Interviewer: The target is a HicB-like antitoxin from Bacteroidota.

Target sequence: MAKKFLTANYNDGDHNVKVGLTLILWEEDNVFYQYSPELDLTGYGKTKNEAEESFQYVLQDFIKYTLHKGTIFEELERLGWTTNKKKKRLHAPGEEQLLEDNETYKELINMPGILRSTTDFALSL

Starting binder: QRRFESFEELRDLLEEFAERKSRRAGRLMLSYLEQLARLSGGDEEEALVRFYRVFGEPVRAFREELR

Structure prediction before any mutation:
């Protein structure tokens, strides 16, 4: 059976792609940060909850804006993603690539006290 | 009452933030500002408005510390 999730948008322009992200939460100088190395996006807040909410705003803003402008594939490629615009496929940079290419990620994973998690979001390509 | 700085003034302030307060946070804010500028096709005013909406509070707080 074909992989319908990645090919769901072949014939009707209706396309949803699910993407997984790494999230790193840390506290510095009584401020919380929520960071996705795959997107190089950061949320900020005085509490953990505020930082998470800020991150969600930044994430949704990035997605909405790049989809509206038609630049999402270009921006993801700049961030090290592998994309195929014709097939509507996205592949985030993996752990090894992030450790090699993202200085912020490299520093963060060596910090004590970080909280690491994952999240998914959906794109309508 | 000042509301926000020019694009160049903000970039300079964020570089100072990175040097004096938090290298990581400053770098992340600078990266975001540059991304917003790219996304807006070089429209610096649009980039500033969108940046300030997210990080305006820490920028204002840091500016007050420098006074």
């Amino acid at each position: 059976m074909a992989k319908k999730f990645l090919t769901a948008n072949y014939n009707d322009g209706d396309h949803n792609v699910k993407v997984g992200l790494t999230l790193i939460l840390w506290e510095e100088d009584n401020v919380f940060y929520q960071y996705s190395p795959e997107l190089d996006l950061t949320g900020y807040g005085k509490t953990k909850n505020e930082a998470e909410e800020s991150f969600q705003y930044v994430l949704q803003d990035f997605i909405k804006y790049t989809l509206h402008k038609g630049t999402i594939f270009e921006e993801l490629e700049r961030l090290g993603w592998t994309t195929n615009k014709k097939k509507k496929r996205l592949h985030a940079p993996g752990e090894e690539q992030l450790l090699e290419d993202n200085e912020t990620y490299k520093e963060l994973i060596n910090m004590p006290g970080i909280l690491r998690s994952t999240t998914d979001f959906a794109l309508s390509l | 009452q000042r509301r926000f700085e020019s694009f160049e003034e903000l970039r300079d302030l964020l570089e100072e933030f990175a040097e004096r307060k938090s290298r990581r946070a400053g770098r992340l804010m600078l990266s975001y500002l540059e991304q917003l500028a790219r996304l807006s096709g070089g429209d610096e005013e649009e980039a500033l408005v969108r940046f300030y909406r997210v990080f305006g509070e820490p920028v204002r707080a840091f500016r007050e510390e420098l006074r």

Designer: All structures and effects here are computed rather than measured, and may not reflect real binding.

Interviewer: True or false: V54F would cost the binder some binding.

Designer: False; predicted binding is retained. In helix 3, phenylalanine keeps valine's packing on target Y57 and V58, reaches D61 and adds a backbone hydrogen bond to Y44. The extra bulk brings no clear benefit, so valine stays.

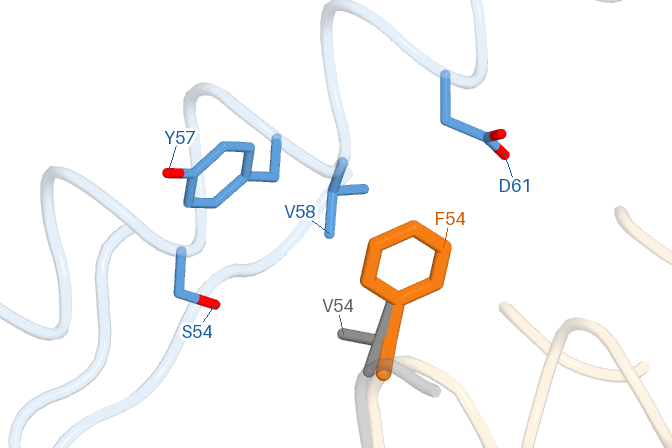
V54F beside target Y57, V58 and D61, with the old side chain gray, the new one orange and target residues blue. Each close-up shows one of several predicted models, with close polar atoms joined by dashes; the discussion ignores those that don't recur across predictions.

Interviewer: After F17Y and R24P, does it bind more or less avidly?

Designer: More avidly, the prediction suggests. Tyrosine's hydroxyl gives helix 1 a hydrogen bond to target Y33. Proline gives up arginine's contact with target W26 and salt bridges to E28 and E107, but still touches L108 and M111, and may suit the start of helix 2. Neither edit can take sole credit; both enter the parent sequence.

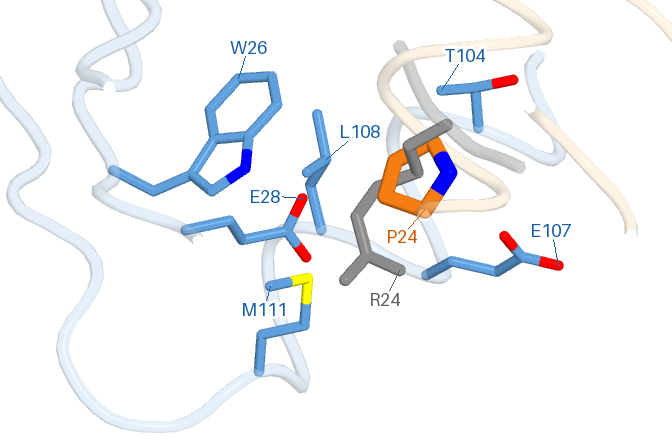
R24P with target W26, E28, E107, L108 and M111.

Interviewer: Is S22E worth synthesizing for tighter binding?

Designer: No, it is expected to bind worse. This loop serine hydrogen-bonds to target E28, whereas glutamate finds no steady partner, perhaps repelled by the acidic surface. Binder R23 also loses target E107. Serine stays.

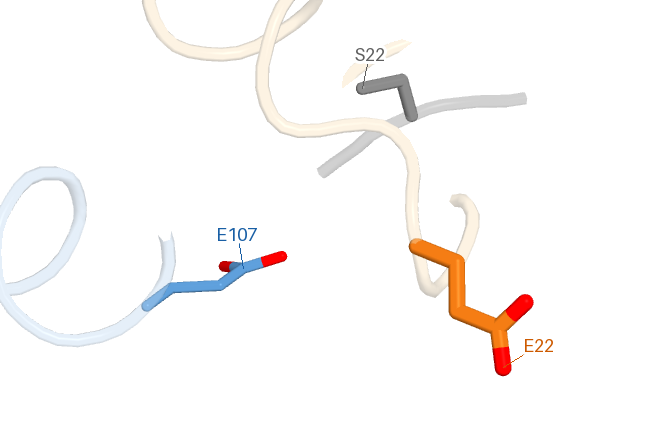
S22E near target E107, with the old binder overlaid on the new pose.

Interviewer: Rate M29L as positive, negative or null for affinity.

Designer: Positive, by prediction, and it is carried forward. In helix 2, methionine has no steady target contact and leucine only grazes target T42, which hardly explains the gain. Leucine may help seat the helix, since binder Y32 now packs against target L41.

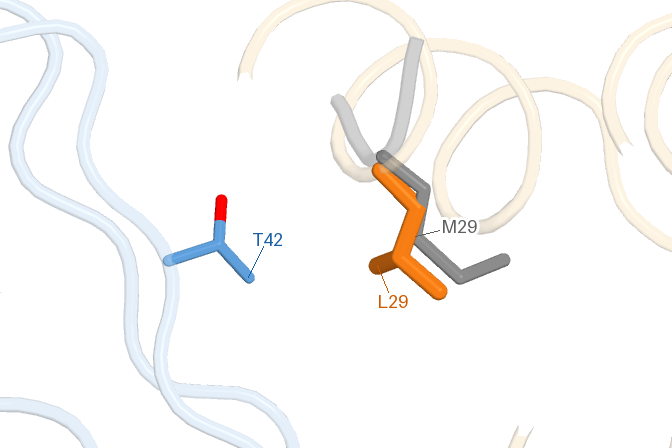
M29L beside target T42.

Interviewer: Weaker or stronger with L39F and F62L?

Designer: Much weaker in the model, so both are dropped. In helix 2, F39 keeps leucine's contacts with target F62, Y65, T66 and E75 and adds a backbone hydrogen bond to Y65, while binder E46 loses its bond to that tyrosine. Position 62, in helix 3, brushes target Y33 either way. Crowding or altered helix packing could be responsible.

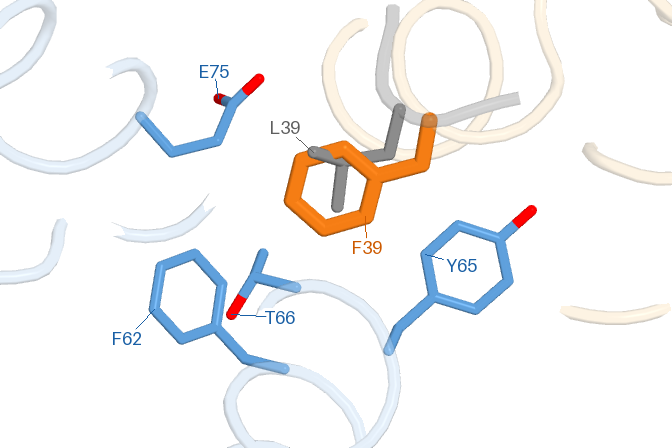
L39F among target F62, Y65, T66 and E75.

Interviewer: True or false: P58R would cost some binding.

Designer: False; it gains predicted binding and joins the parent sequence. Proline packs only on target Y44. Arginine keeps that contact, reaches V31 and hydrogen-bonds to Y33. Removing a proline from within helix 3 may also steady it.

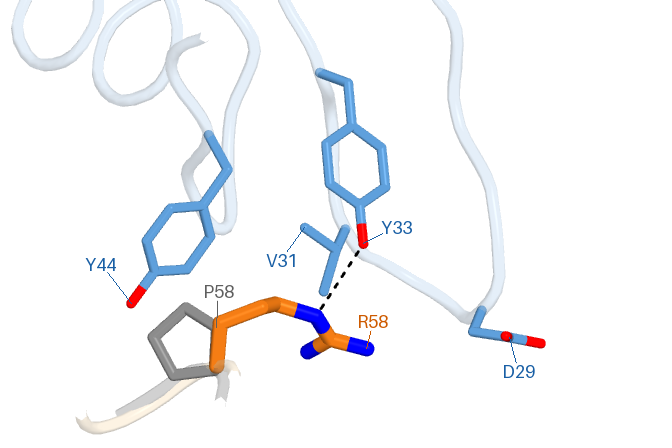
P58R with target V31, Y33 and Y44.

Interviewer: More or less avid after R23S and S40A?

Designer: More avid, the model suggests, and both are kept. Loop position 23 trades a salt bridge with target E107 for a hydrogen bond to E28. Binder A25 also bonds to E28 through the backbone, and R27 pairs with E107. Position 40, in helix 2, only skims target Y65 either way, though alanine generally favors helices. Their contributions cannot be separated.

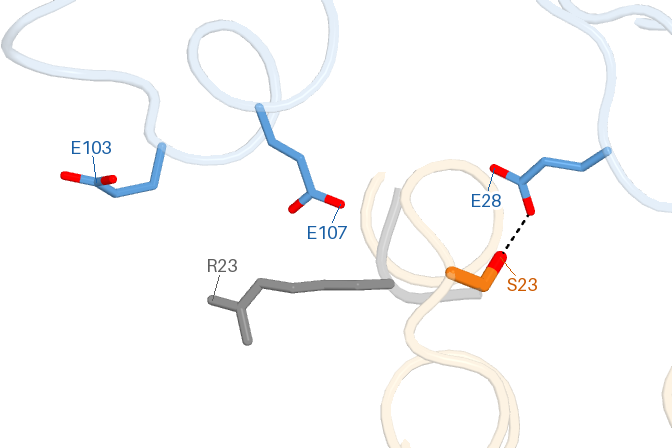
R23S with target E28 and E107.

Interviewer: Would Y32F with R58L be worth making?

Designer: Probably not; predicted binding looks unchanged, and neither is adopted. In helix 2, F32 packs on target L41 and V58 as tyrosine does. L58 still covers target V31 and Y44, replacing the hydrogen bond to Y33 with packing. Nonpolar contact may be what matters at both sites.

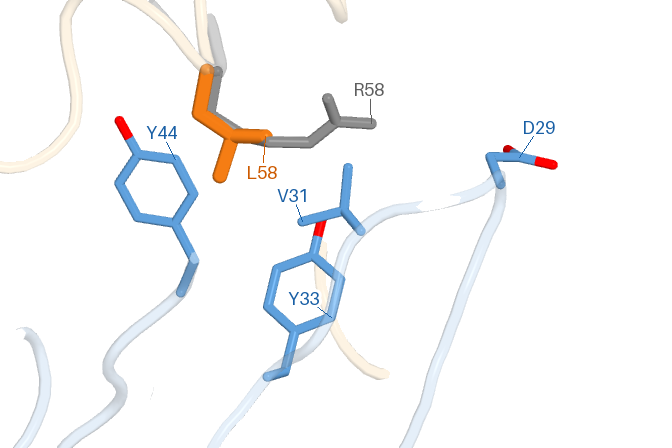
R58L with target V31, Y33 and Y44.

Interviewer: How would you rate R38F for affinity?

Designer: Null, going by the prediction. This helix 2 arginine lies against target R78, a like charge. Phenylalanine keeps the packing without the repulsion, but binder Q35 loses its hydrogen bond to the backbone of target D40, possibly offsetting any benefit. Arginine remains.

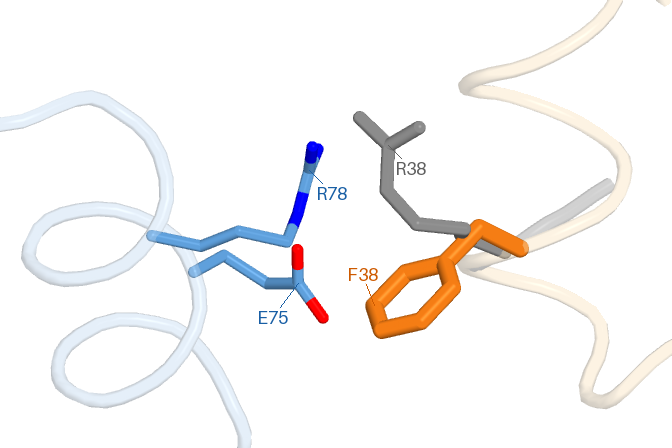
R38F near target E75 and R78.

Interviewer: Weaker or stronger with L29V?

Designer: Neither, as modelled. Leucine by now packs on target T42, while the shorter valine only grazes Y33. That T42 contact seems dispensable, but the parent sequence keeps leucine.

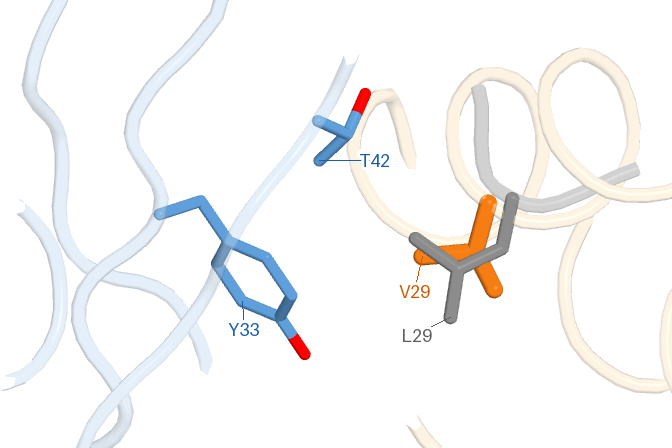
L29V with target Y33 and T42.

Interviewer: True or false: R50M with V54L would cost binding.

Designer: False; computed binding holds level, and neither is kept. In helix 3, methionine preserves packing on target Y65 but loses the salt bridge to D61, which binder R53 picks up, perhaps compensating. Leucine covers target Y57 and V58 just as valine does.

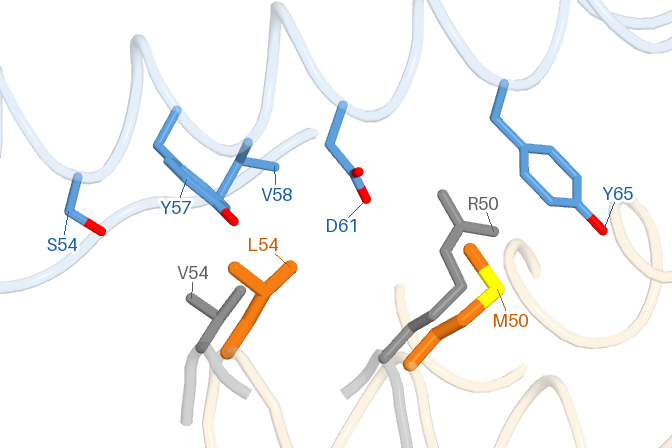
R50M and V54L with target Y57, V58, D61 and Y65.

Interviewer: Does R27V make it more or less avid?

Designer: Apparently neither; predicted binding is similar. This helix 2 arginine hydrogen-bonds to target T104 and pairs with E107, while valine scarcely reaches T104. Those polar links may add little because water competes for them. Arginine stays.

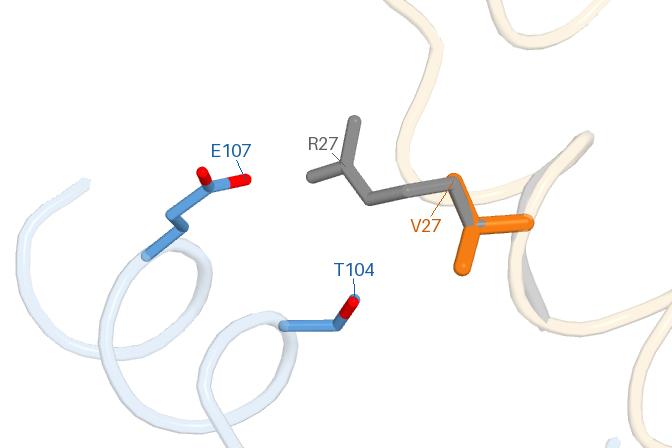
R27V with target T104 and E107.

Interviewer: Is L28M with L29F worth synthesizing?

Designer: No, it is predicted to bind far worse. In helix 2, methionine keeps leucine's contacts with target W26, Y35 and T104 and adds T42, while F29 shifts from T42 to Y33. Binder Y17 and A25 lose their hydrogen bonds to target D29 and E28. The ring may displace this region, but either edit could be responsible. Both are discarded.

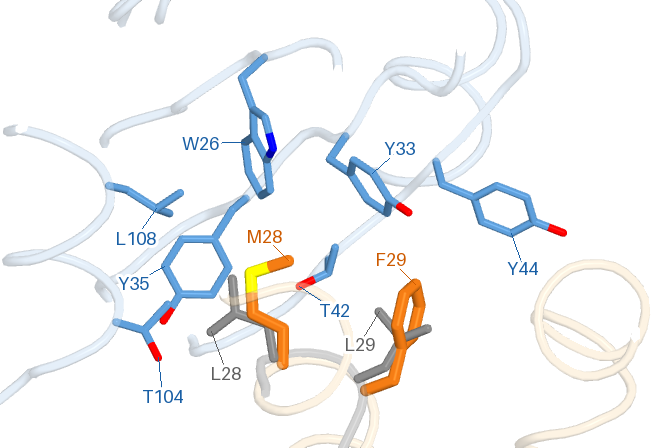
L28M and L29F with target W26, Y33, Y35, T42 and T104.

Interviewer: Positive, negative or null: F55I with E57L?

Designer: Strongly negative for predicted affinity, so neither is kept. In helix 3, phenylalanine spans target T42 and Y44, whereas isoleucine reaches only Y44. Position 57 goes from brushing Y44 to no steady contact. Losing the ring's broad face is a plausible cause, though not isolated.

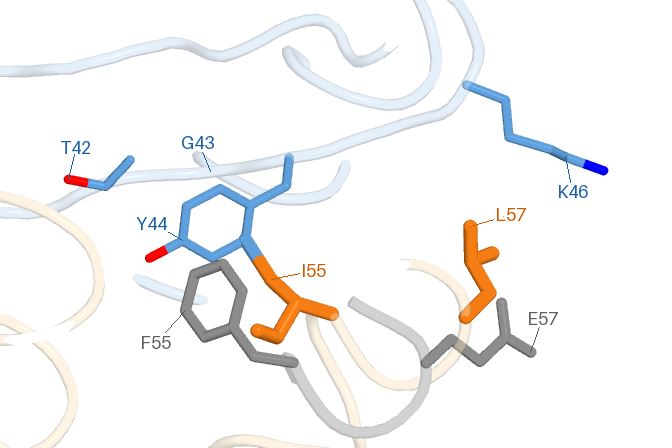
F55I and E57L with target T42, Y44 and K46.

Interviewer: Weaker or stronger with S23K?

Designer: Weaker, the model says, so serine remains. Lysine forms a salt bridge to target E107, as arginine once did, but positions 23 and 25 lose their hydrogen bonds to target E28. A short polar residue seems to seat this loop better than a long basic one.

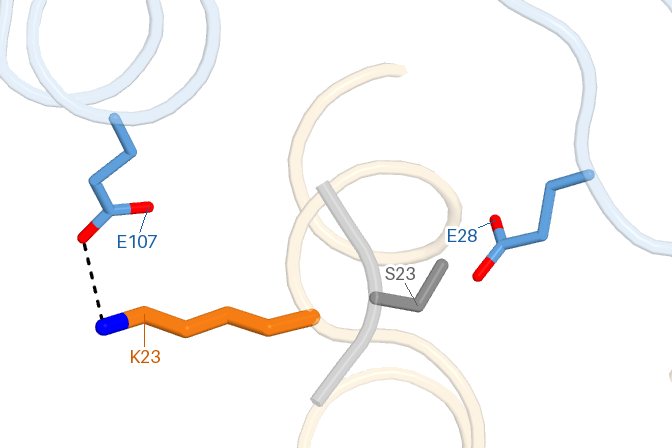
S23K with target E28 and E107.

Interviewer: True or false: Y17F with L39V would cost binding.

Designer: False; binding is expected to hold, with no gain to carry forward. Without its hydroxyl, position 17 loses the hydrogen bond to target D29. V39 leaves target F62 but keeps Y65 and E75, adding T66 and a backbone bond to T71. Binder Q35 now touches F62, perhaps filling the gap.

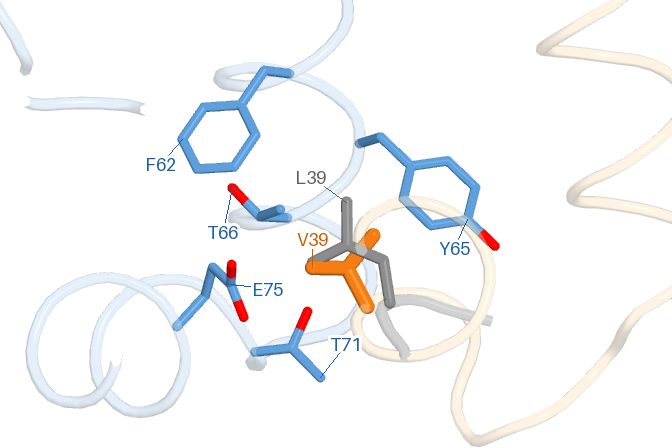
L39V with target F62, Y65, T66, T71 and E75.

Interviewer: More or less avid after R38P and F55L?

Designer: Far less avid, by prediction, and both are dropped. Proline leaves target R78, just grazes Y65 and probably distorts helix 2. Leucine, like isoleucine, keeps target Y44 but loses T42. Either edit could account for the decline.

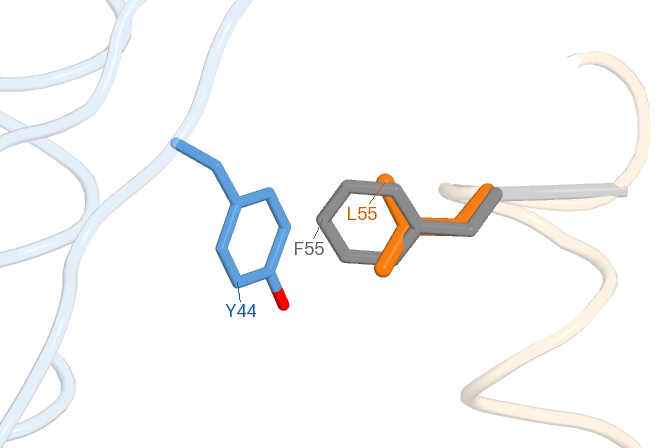
F55L beside target Y44, with the old binder overlaid on the new pose.

Interviewer: Which design comes out best overall?

Designer: The one carrying F17Y, R23S, R24P, M29L, S40A and P58R. It is predicted to bind far better than the start, with a confidently modelled interface.

Final binder: QRRFESFEELRDLLEEYAERKSSPAGRLLLSYLEQLARLAGGDEEEALVRFYRVFGERVRAFREELR

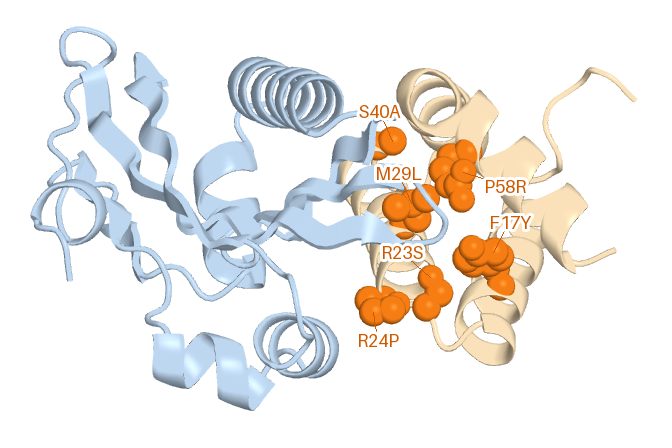
The final complex, with the target pale blue, the binder pale orange and changed side chains as orange spheres.

Interviewer: What does this target want from a binder?

Designer: The predictions favor nonpolar packing from helices 2 and 3. Binder L28 lies on target W26 and Y35, an aromatic at 32 on L41 and V58, and an aliphatic residue at 39 on Y65. Position 54 covers target Y57 and V58 and accepts several hydrophobic sizes. Phenylalanine appears preferable at 55, over target T42 and Y44, though its replacements never come alone. Position 58 suits arginine or perhaps leucine, reaching target V31, Y33 and Y44, and 29 suits leucine or valine.

Near target E28, they favor serine at binder 23, followed by proline, while the charges at 27, 38 and 50 look replaceable. They disfavor glutamate at 22 and lysine at 23. Less certainly, since the edits are paired, they argue against phenylalanine at 29 or 39 and proline at 38.